The target was a heavy-metal-associated (HMA) domain-containing protein from Bacteroidota, and the sequence used may represent just one domain of it. Its binding site lay mainly on β-strands, with a loop and a helical patch completing the surface. The binder was a nanobody, numbered here sequentially along its chain rather than by an antibody scheme. All structures and binding outcomes were computed, and none was backed by experiment.

Target sequence: MMLLKFKTNIKCTGCIATITPELNGLKEVKHWEVDLASTDKVLTVEGENIQSSQVKDALKSVGYQAEEI

Starting nanobody: QVQLVETGGGLVQAGGSLRLSCAASGRTDSIYAYAWFRQAPGTEREFVALIMRLGTTKYADSVKGRFVISRDNDKNMAYLQMNSLKSEDTAIYYCGAGDLGVILPPVEESEFDYWGQGTQVTVSS

At the outset, the nanobody's CDR1 and CDR2 loops gathered around target Glu33, which was contacted by binder Tyr32, Met52, Arg53, Leu54 and Thr56. Leu54 also lay against target Leu3, His31, Trp32, Thr44, Val45 and Glu46. CDR3 formed backbone hydrogen bonds with target Val34, Leu36 and Ala37 and reached the helical residues Thr13 and Ile16. Each new design was compared with its parent, the best design up to that point.

The first design, glycine 101 to isoleucine in CDR3, was predicted to enhance affinity. Glycine had offered only a backbone hydrogen bond to target Val34. Isoleucine kept that bond and packed against target Trp32, while binder Leu104 gained contact with target Leu36. Covering part of an aromatic ring with a hydrophobic side chain probably supplied the benefit, and Ile101 was carried forward.

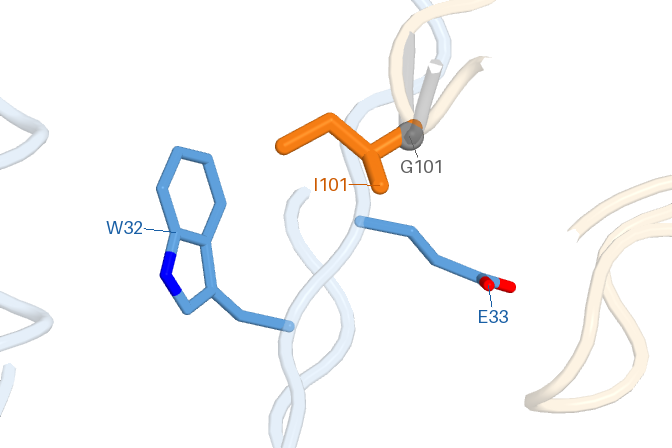
Glycine 101 to isoleucine beside target Trp32 and Glu33, with the old side chain in gray, the new one in orange and target residues in blue. Each close-up shows one of several predicted models, with close polar atoms joined by dashes; the text follows the consensus of the predictions, so the two can differ.

With isoleucine 101 to leucine and isoleucine 103 to tyrosine in place, the nanobody was expected to bind worse. Leu101 made the same contacts as isoleucine, but Tyr103 merely packed against target Ala37, where there had been a backbone hydrogen bond. Binder Tyr32 lost its hydrogen bonds to target Trp32 and Glu33, although binder Lys58 gained a salt bridge to target Asp35. Neither mutation could be blamed alone, and both were discarded.

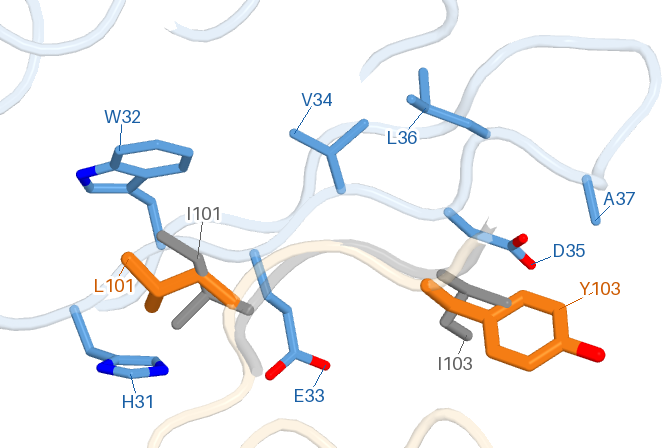
Isoleucine 101 to leucine and isoleucine 103 to tyrosine, along target residues His31 to Ala37.

For isoleucine 101 to proline, the computed verdict was an equivalent binder. Proline preserved the packing against target Trp32 and the backbone bond to Val34, and also touched Glu33. Elsewhere, binder Tyr32 and Thr56 each lost a hydrogen bond to target Glu33, while binder Lys58 paired with target Asp35. A compact nonpolar ring apparently served as well as isoleucine, which stayed in the parent.

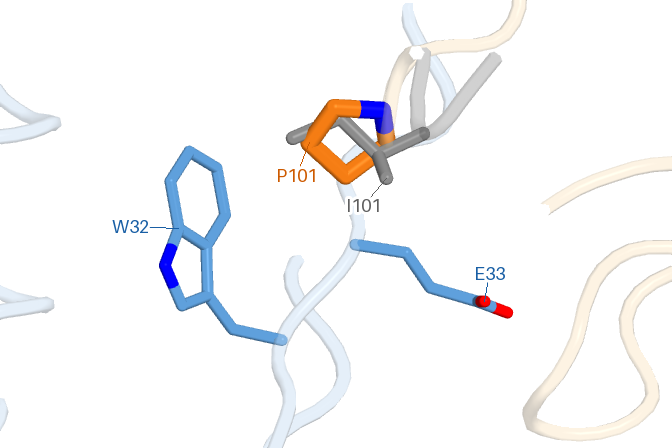
Isoleucine 101 to proline, with target Trp32 and Glu33.

When leucine 54 was changed to methionine, predicted binding deteriorated. Methionine reached most of the same patch but lost target Val45 and the backbone hydrogen bond to target Glu33. Binder Tyr32 and Thr56 also gave up contacts. The flexible, unbranched chain may have seated CDR2 less precisely than leucine, which was retained.

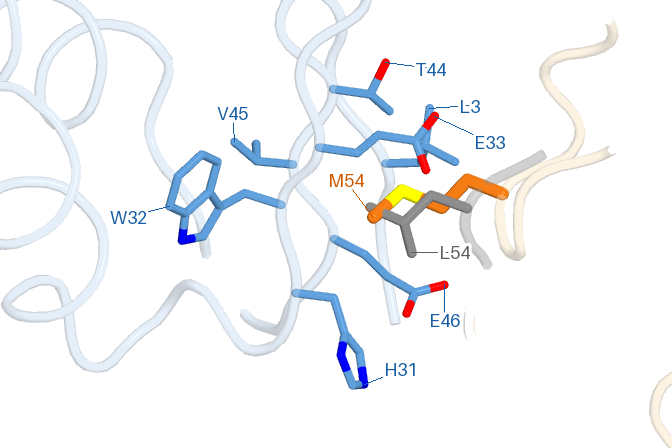
Leucine 54 to methionine among target Leu3, His31 to Glu33, and Thr44 to Glu46.

Mutating tyrosine 32 to aspartate rendered the modelled binding neither stronger nor weaker. Tyrosine had hydrogen-bonded to target Glu33 and the backbone of Trp32, whereas aspartate made no lasting contact. Binder Arg53 also lost its hydrogen bond to target His31. The contacts did not explain why these losses were tolerated, and the parent was unchanged.

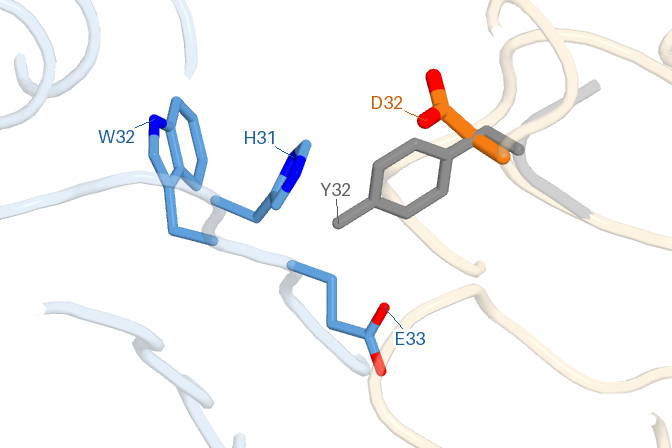
Tyrosine 32 to aspartate, with target His31, Trp32 and Glu33.

The design carrying methionine 52 to glutamate was predicted to lower affinity sharply. Methionine had rested against target Glu33, but with glutamate the complex could not be modelled reliably. Repulsion between neighboring carboxylates was a plausible cause, although there was no dependable structure to confirm it. The mutation was dropped.

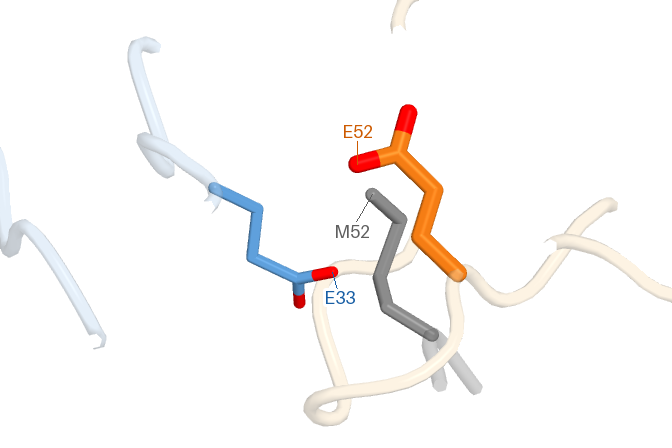
Methionine 52 to glutamate, with target Glu33.

With arginine 53 changed to lysine, the nanobody was expected to bind about as well as its parent. Lysine still lay against target His31, but lacked arginine's hydrogen bond to that residue and its backbone bond to target Glu33. A long, positively charged side chain thus seemed sufficient without those bonds. As nothing was gained, Arg53 remained.

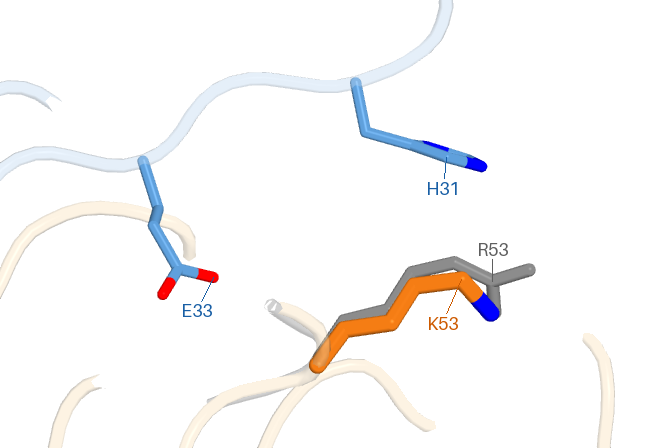
Arginine 53 to lysine, with target His31 and Glu33.

For leucine 54 to histidine, the prediction was a severely impaired binder. Leucine's broad contact across the target strands gave way to a complex with no trustworthy arrangement. A flat, polar imidazole was probably a poor substitute for a branched hydrocarbon beside target Leu3 and Val45, and the design was set aside.

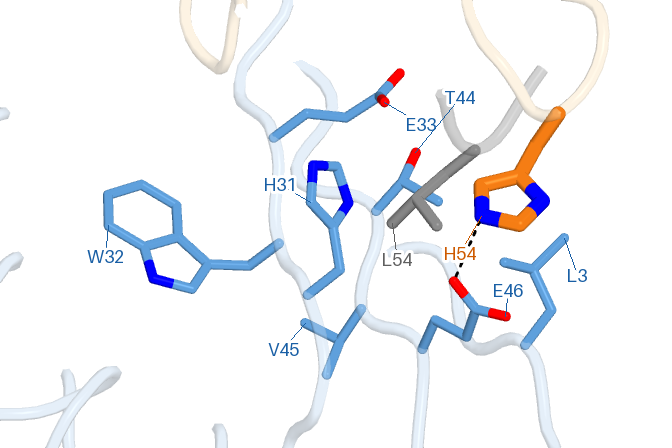
Leucine 54 to histidine, with target Leu3, His31 to Glu33, and Thr44 to Glu46.

When leucine 54 to phenylalanine was combined with glycine 55 to threonine, computed binding deteriorated greatly. In the parent, Gly55 only grazed target Glu33, next to the extensively packed Leu54. The double mutant could not be placed on the target with confidence. Added bulk may have crowded this part of CDR2, but the design did not separate the two effects, and neither mutation was kept.

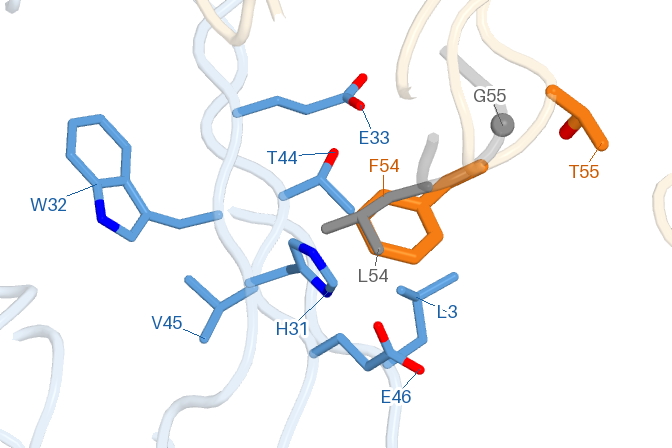
Leucine 54 to phenylalanine and glycine 55 to threonine, with target Leu3, His31 to Glu33, and Thr44 to Glu46.

Changing tyrosine 32 to histidine made the nanobody a stronger predicted binder. Histidine retained the packing and hydrogen bond to target Glu33 but not the bond to the backbone of target Trp32, and binder Leu104 lost touch with target Thr13. The smaller ring may have been a better partner for the carboxylate, though no new contact accounted for the gain. His32 entered the parent.

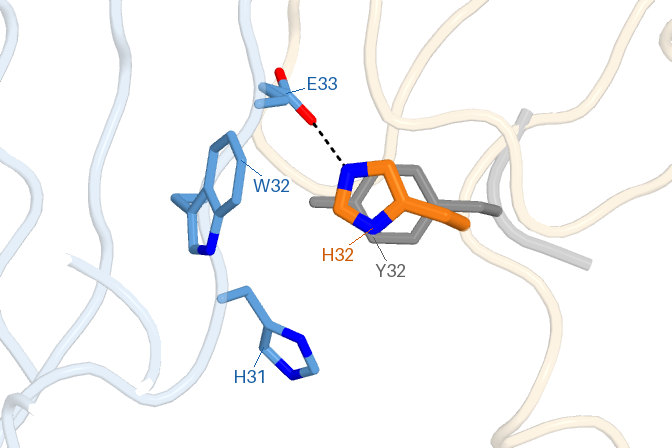
Tyrosine 32 to histidine, with target His31, Trp32 and Glu33.

The pairing of leucine 54 to isoleucine with leucine 104 to alanine was computed to be strongly affinity-lowering. Isoleucine, which branches nearer the backbone, kept most contacts at position 54 but no longer reached target Leu3. Alanine only brushed target Thr13 and Leu36, whereas Leu104 had packed against the latter. Hydrophobic contact was therefore thinned in two places, either of which might have mattered, and both leucines were retained.

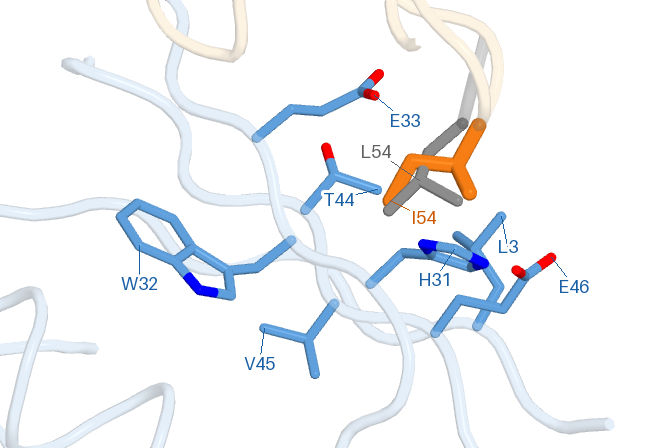
Leucine 54 to isoleucine among target Leu3, His31 to Glu33, and Thr44 to Glu46.

With isoleucine 103 shortened to valine, the nanobody was expected to bind much as before. Valine reproduced the backbone hydrogen bonds to target Val34, Leu36 and Ala37, as well as the packing against Asp35. Both side chains are β-branched and favor an extended backbone, which may have mattered more than isoleucine's extra carbon. The parent kept Ile103.

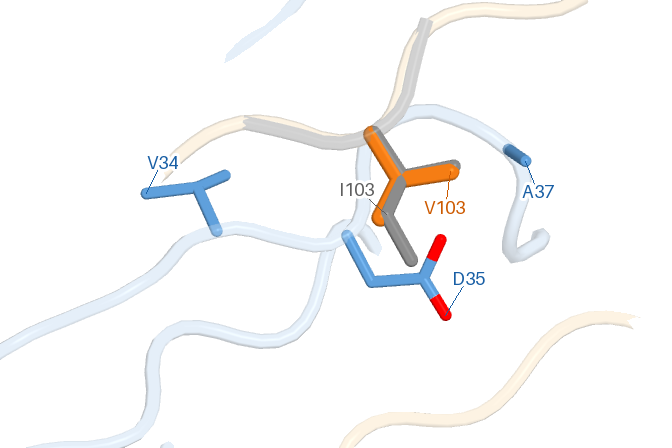
Isoleucine 103 to valine, with target Val34, Asp35 and Ala37.

For histidine 32 to arginine, the modelled verdict was an impaired binder. Despite its positive charge, arginine did not inherit histidine's interaction with target Glu33 or find another steady partner. In CDR3, Leu104 shifted from target Leu36 to Thr13, and binder Pro105 picked up Leu36. Since aspartate had lost contact here without penalty against tyrosine, arginine may simply have forfeited histidine's particular advantage. His32 stayed.

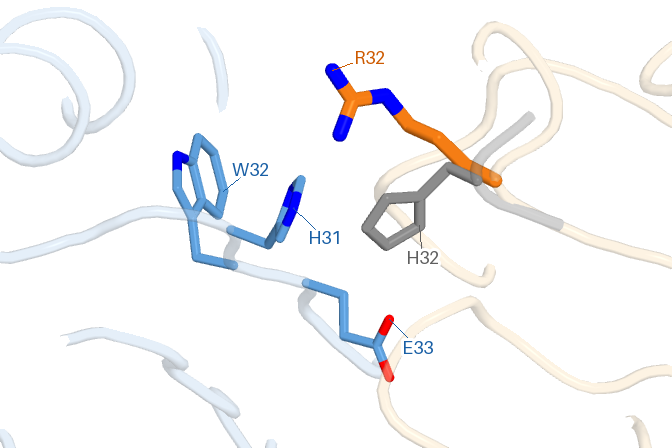
Histidine 32 to arginine, with target His31, Trp32 and Glu33.

On mutation of threonine 56 to serine, predicted binding improved. Serine kept both the backbone and side-chain hydrogen bonds to target Glu33 while giving up packing against Asp35, and binder Leu104 regained target Thr13. Removing the methyl group perhaps let the hydroxyl approach the carboxylate more comfortably. Ser56 was carried forward.

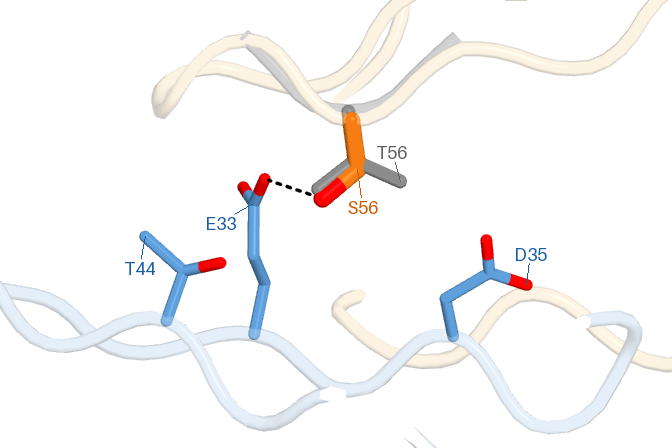
Threonine 56 to serine, with target Glu33, Asp35 and Thr44.

Together, methionine 52 to leucine and proline 105 to isoleucine rendered the computed binding stronger. The partners were unchanged, with Leu52 resting against target Glu33 and Ile105 against target Ala37. A closer nonpolar fit or release of proline's backbone constraint could have helped, but the contacts did not show why the pair was favored or which mutation was responsible. Both joined the parent.

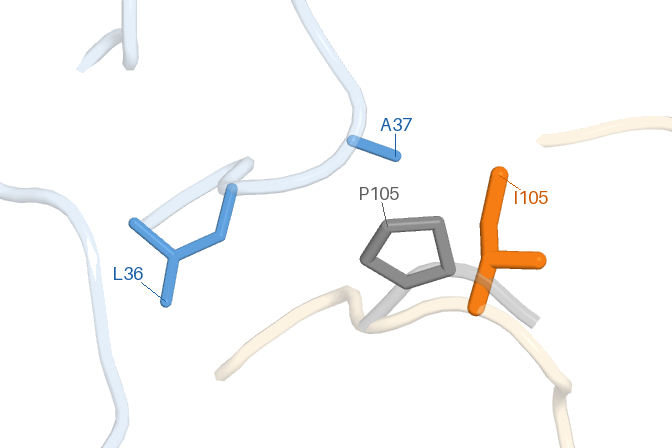
Proline 105 to isoleucine, with target Leu36 and Ala37.

Isoleucine 101 to proline, tried in this newer parent, was predicted to preserve affinity. Proline again held target Trp32 and Val34 and added contact with Glu33. Binder Ile105 gained target Leu36, but binder Ile103 lost its backbone bond to target Ala37, and binder Leu104 came away from target Thr13 and Leu36. The changes appeared to balance, and Ile101 was kept.

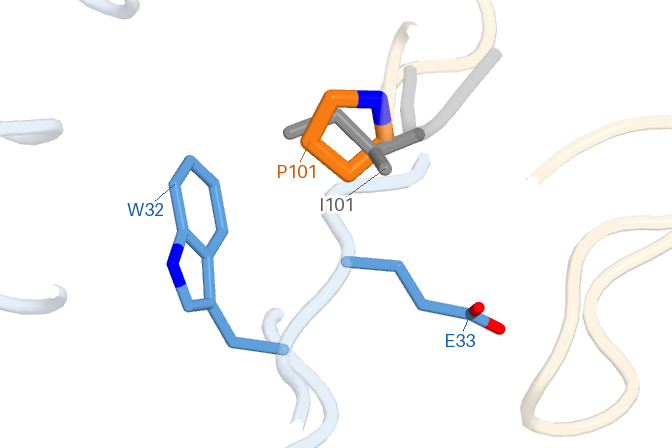
Isoleucine 101 to proline, beside target Trp32 and Glu33.

With leucine 104 changed to methionine, the nanobody was expected to bind about equally well. Methionine maintained contact with target Leu36 but not with Thr13. That helical contact had come and gone in earlier designs and was probably a minor contributor. Leu104 remained in the parent.

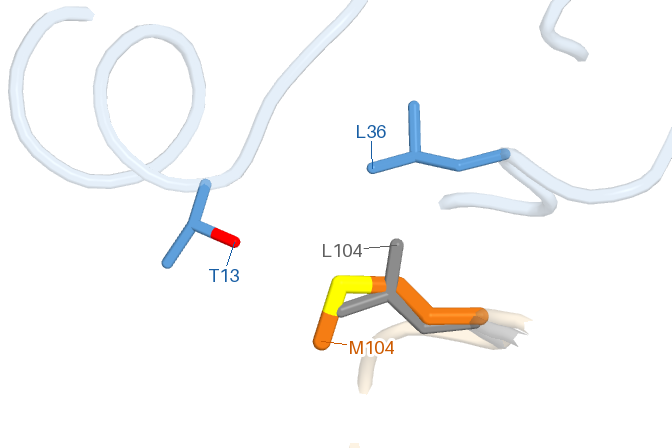
Leucine 104 to methionine, with target Thr13 and Leu36.

For leucine 54 to phenylalanine alone, the prediction was a greatly impaired binder. The ring still touched much of the patch but lost target Trp32 and Val45. Its neighbors suffered too, as binder Arg53 separated from target His31 and binder Gly55 lost a backbone hydrogen bond to target Glu33. The aromatic group seemed too bulky to fit without disturbing CDR2, even with glycine beside it, and it was rejected.

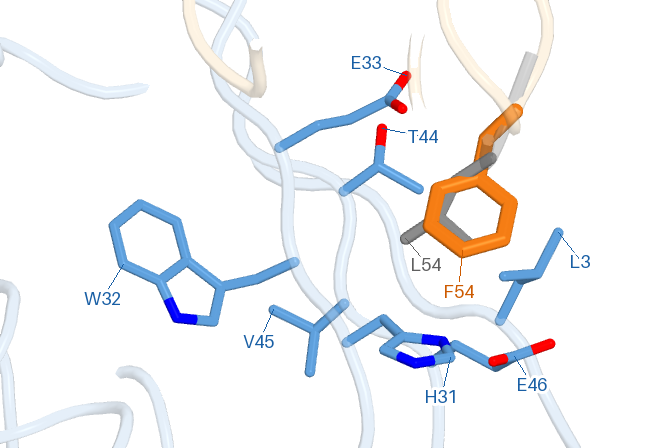
Leucine 54 to phenylalanine among target Leu3, His31 to Glu33, and Thr44 to Glu46.

When isoleucine 103 was changed to serine, modelled binding deteriorated. Serine formed hydrogen bonds to target Asp35 and the backbone of Leu36 and Ala37, but direct backbone-to-backbone pairing survived only at Val34. Binder Leu104 also lost target Thr13 and Leu36. The new polar bonds apparently did not compensate for the pairing and packing that a β-branched hydrophobic residue had supported, so Ile103 stayed.

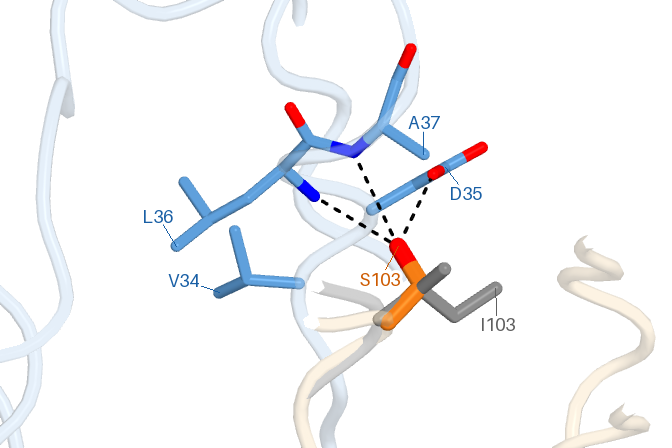
Isoleucine 103 to serine, with target Val34, Asp35, Leu36 and Ala37.

The best design overall combined tyrosine 32 to histidine, methionine 52 to leucine, threonine 56 to serine, glycine 101 to isoleucine and proline 105 to isoleucine. It was predicted to bind far better than the starting nanobody, and its interface was modelled with confidence.

Final nanobody: QVQLVETGGGLVQAGGSLRLSCAASGRTDSIHAYAWFRQAPGTEREFVALILRLGSTKYADSVKGRFVISRDNDKNMAYLQMNSLKSEDTAIYYCGAGDLIVILIPVEESEFDYWGQGTQVTVSS

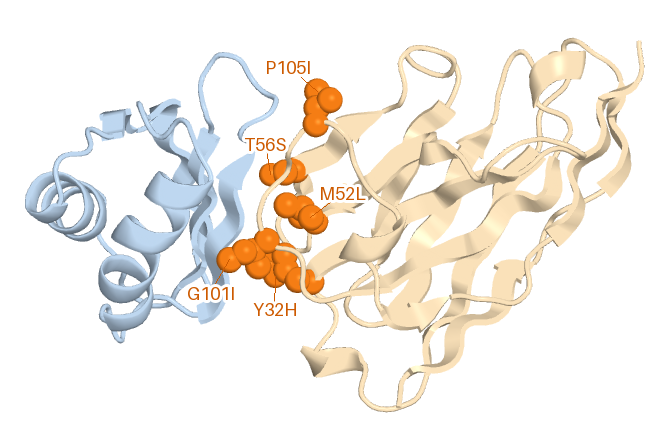
The whole final complex, with the target in pale blue, the binder in pale orange and side chains that differ from the start as orange spheres.

Taken together, the predictions favored a binder that laid Leu54 across the target's strands and surrounded target Glu33 with compact partners. Position 54 appeared to demand leucine's shape as well as its hydrophobicity: methionine was worse, histidine and phenylalanine were far worse, and isoleucine appeared only in a strongly disfavored pair. Around target Glu33, the preferred hydrogen-bonding residues were binder His32 and Ser56, with a nonpolar residue at binder position 52 and either arginine or lysine at 53. Glutamate at 52 and arginine at 32 were choices to avoid.

In CDR3, the predictions favored backbone pairing with target Val34, Leu36 and Ala37, supported by nonpolar side chains. That meant isoleucine or proline at binder position 101 against target Trp32, isoleucine or valine rather than serine at 103, and leucine or methionine at 104 against target Leu36. Binder Ile105 was favored in company with Leu52, the only setting in which it was tried. Preserving this close fit and backbone pairing generally served predicted binding better than introducing charges or extra side-chain hydrogen bonds.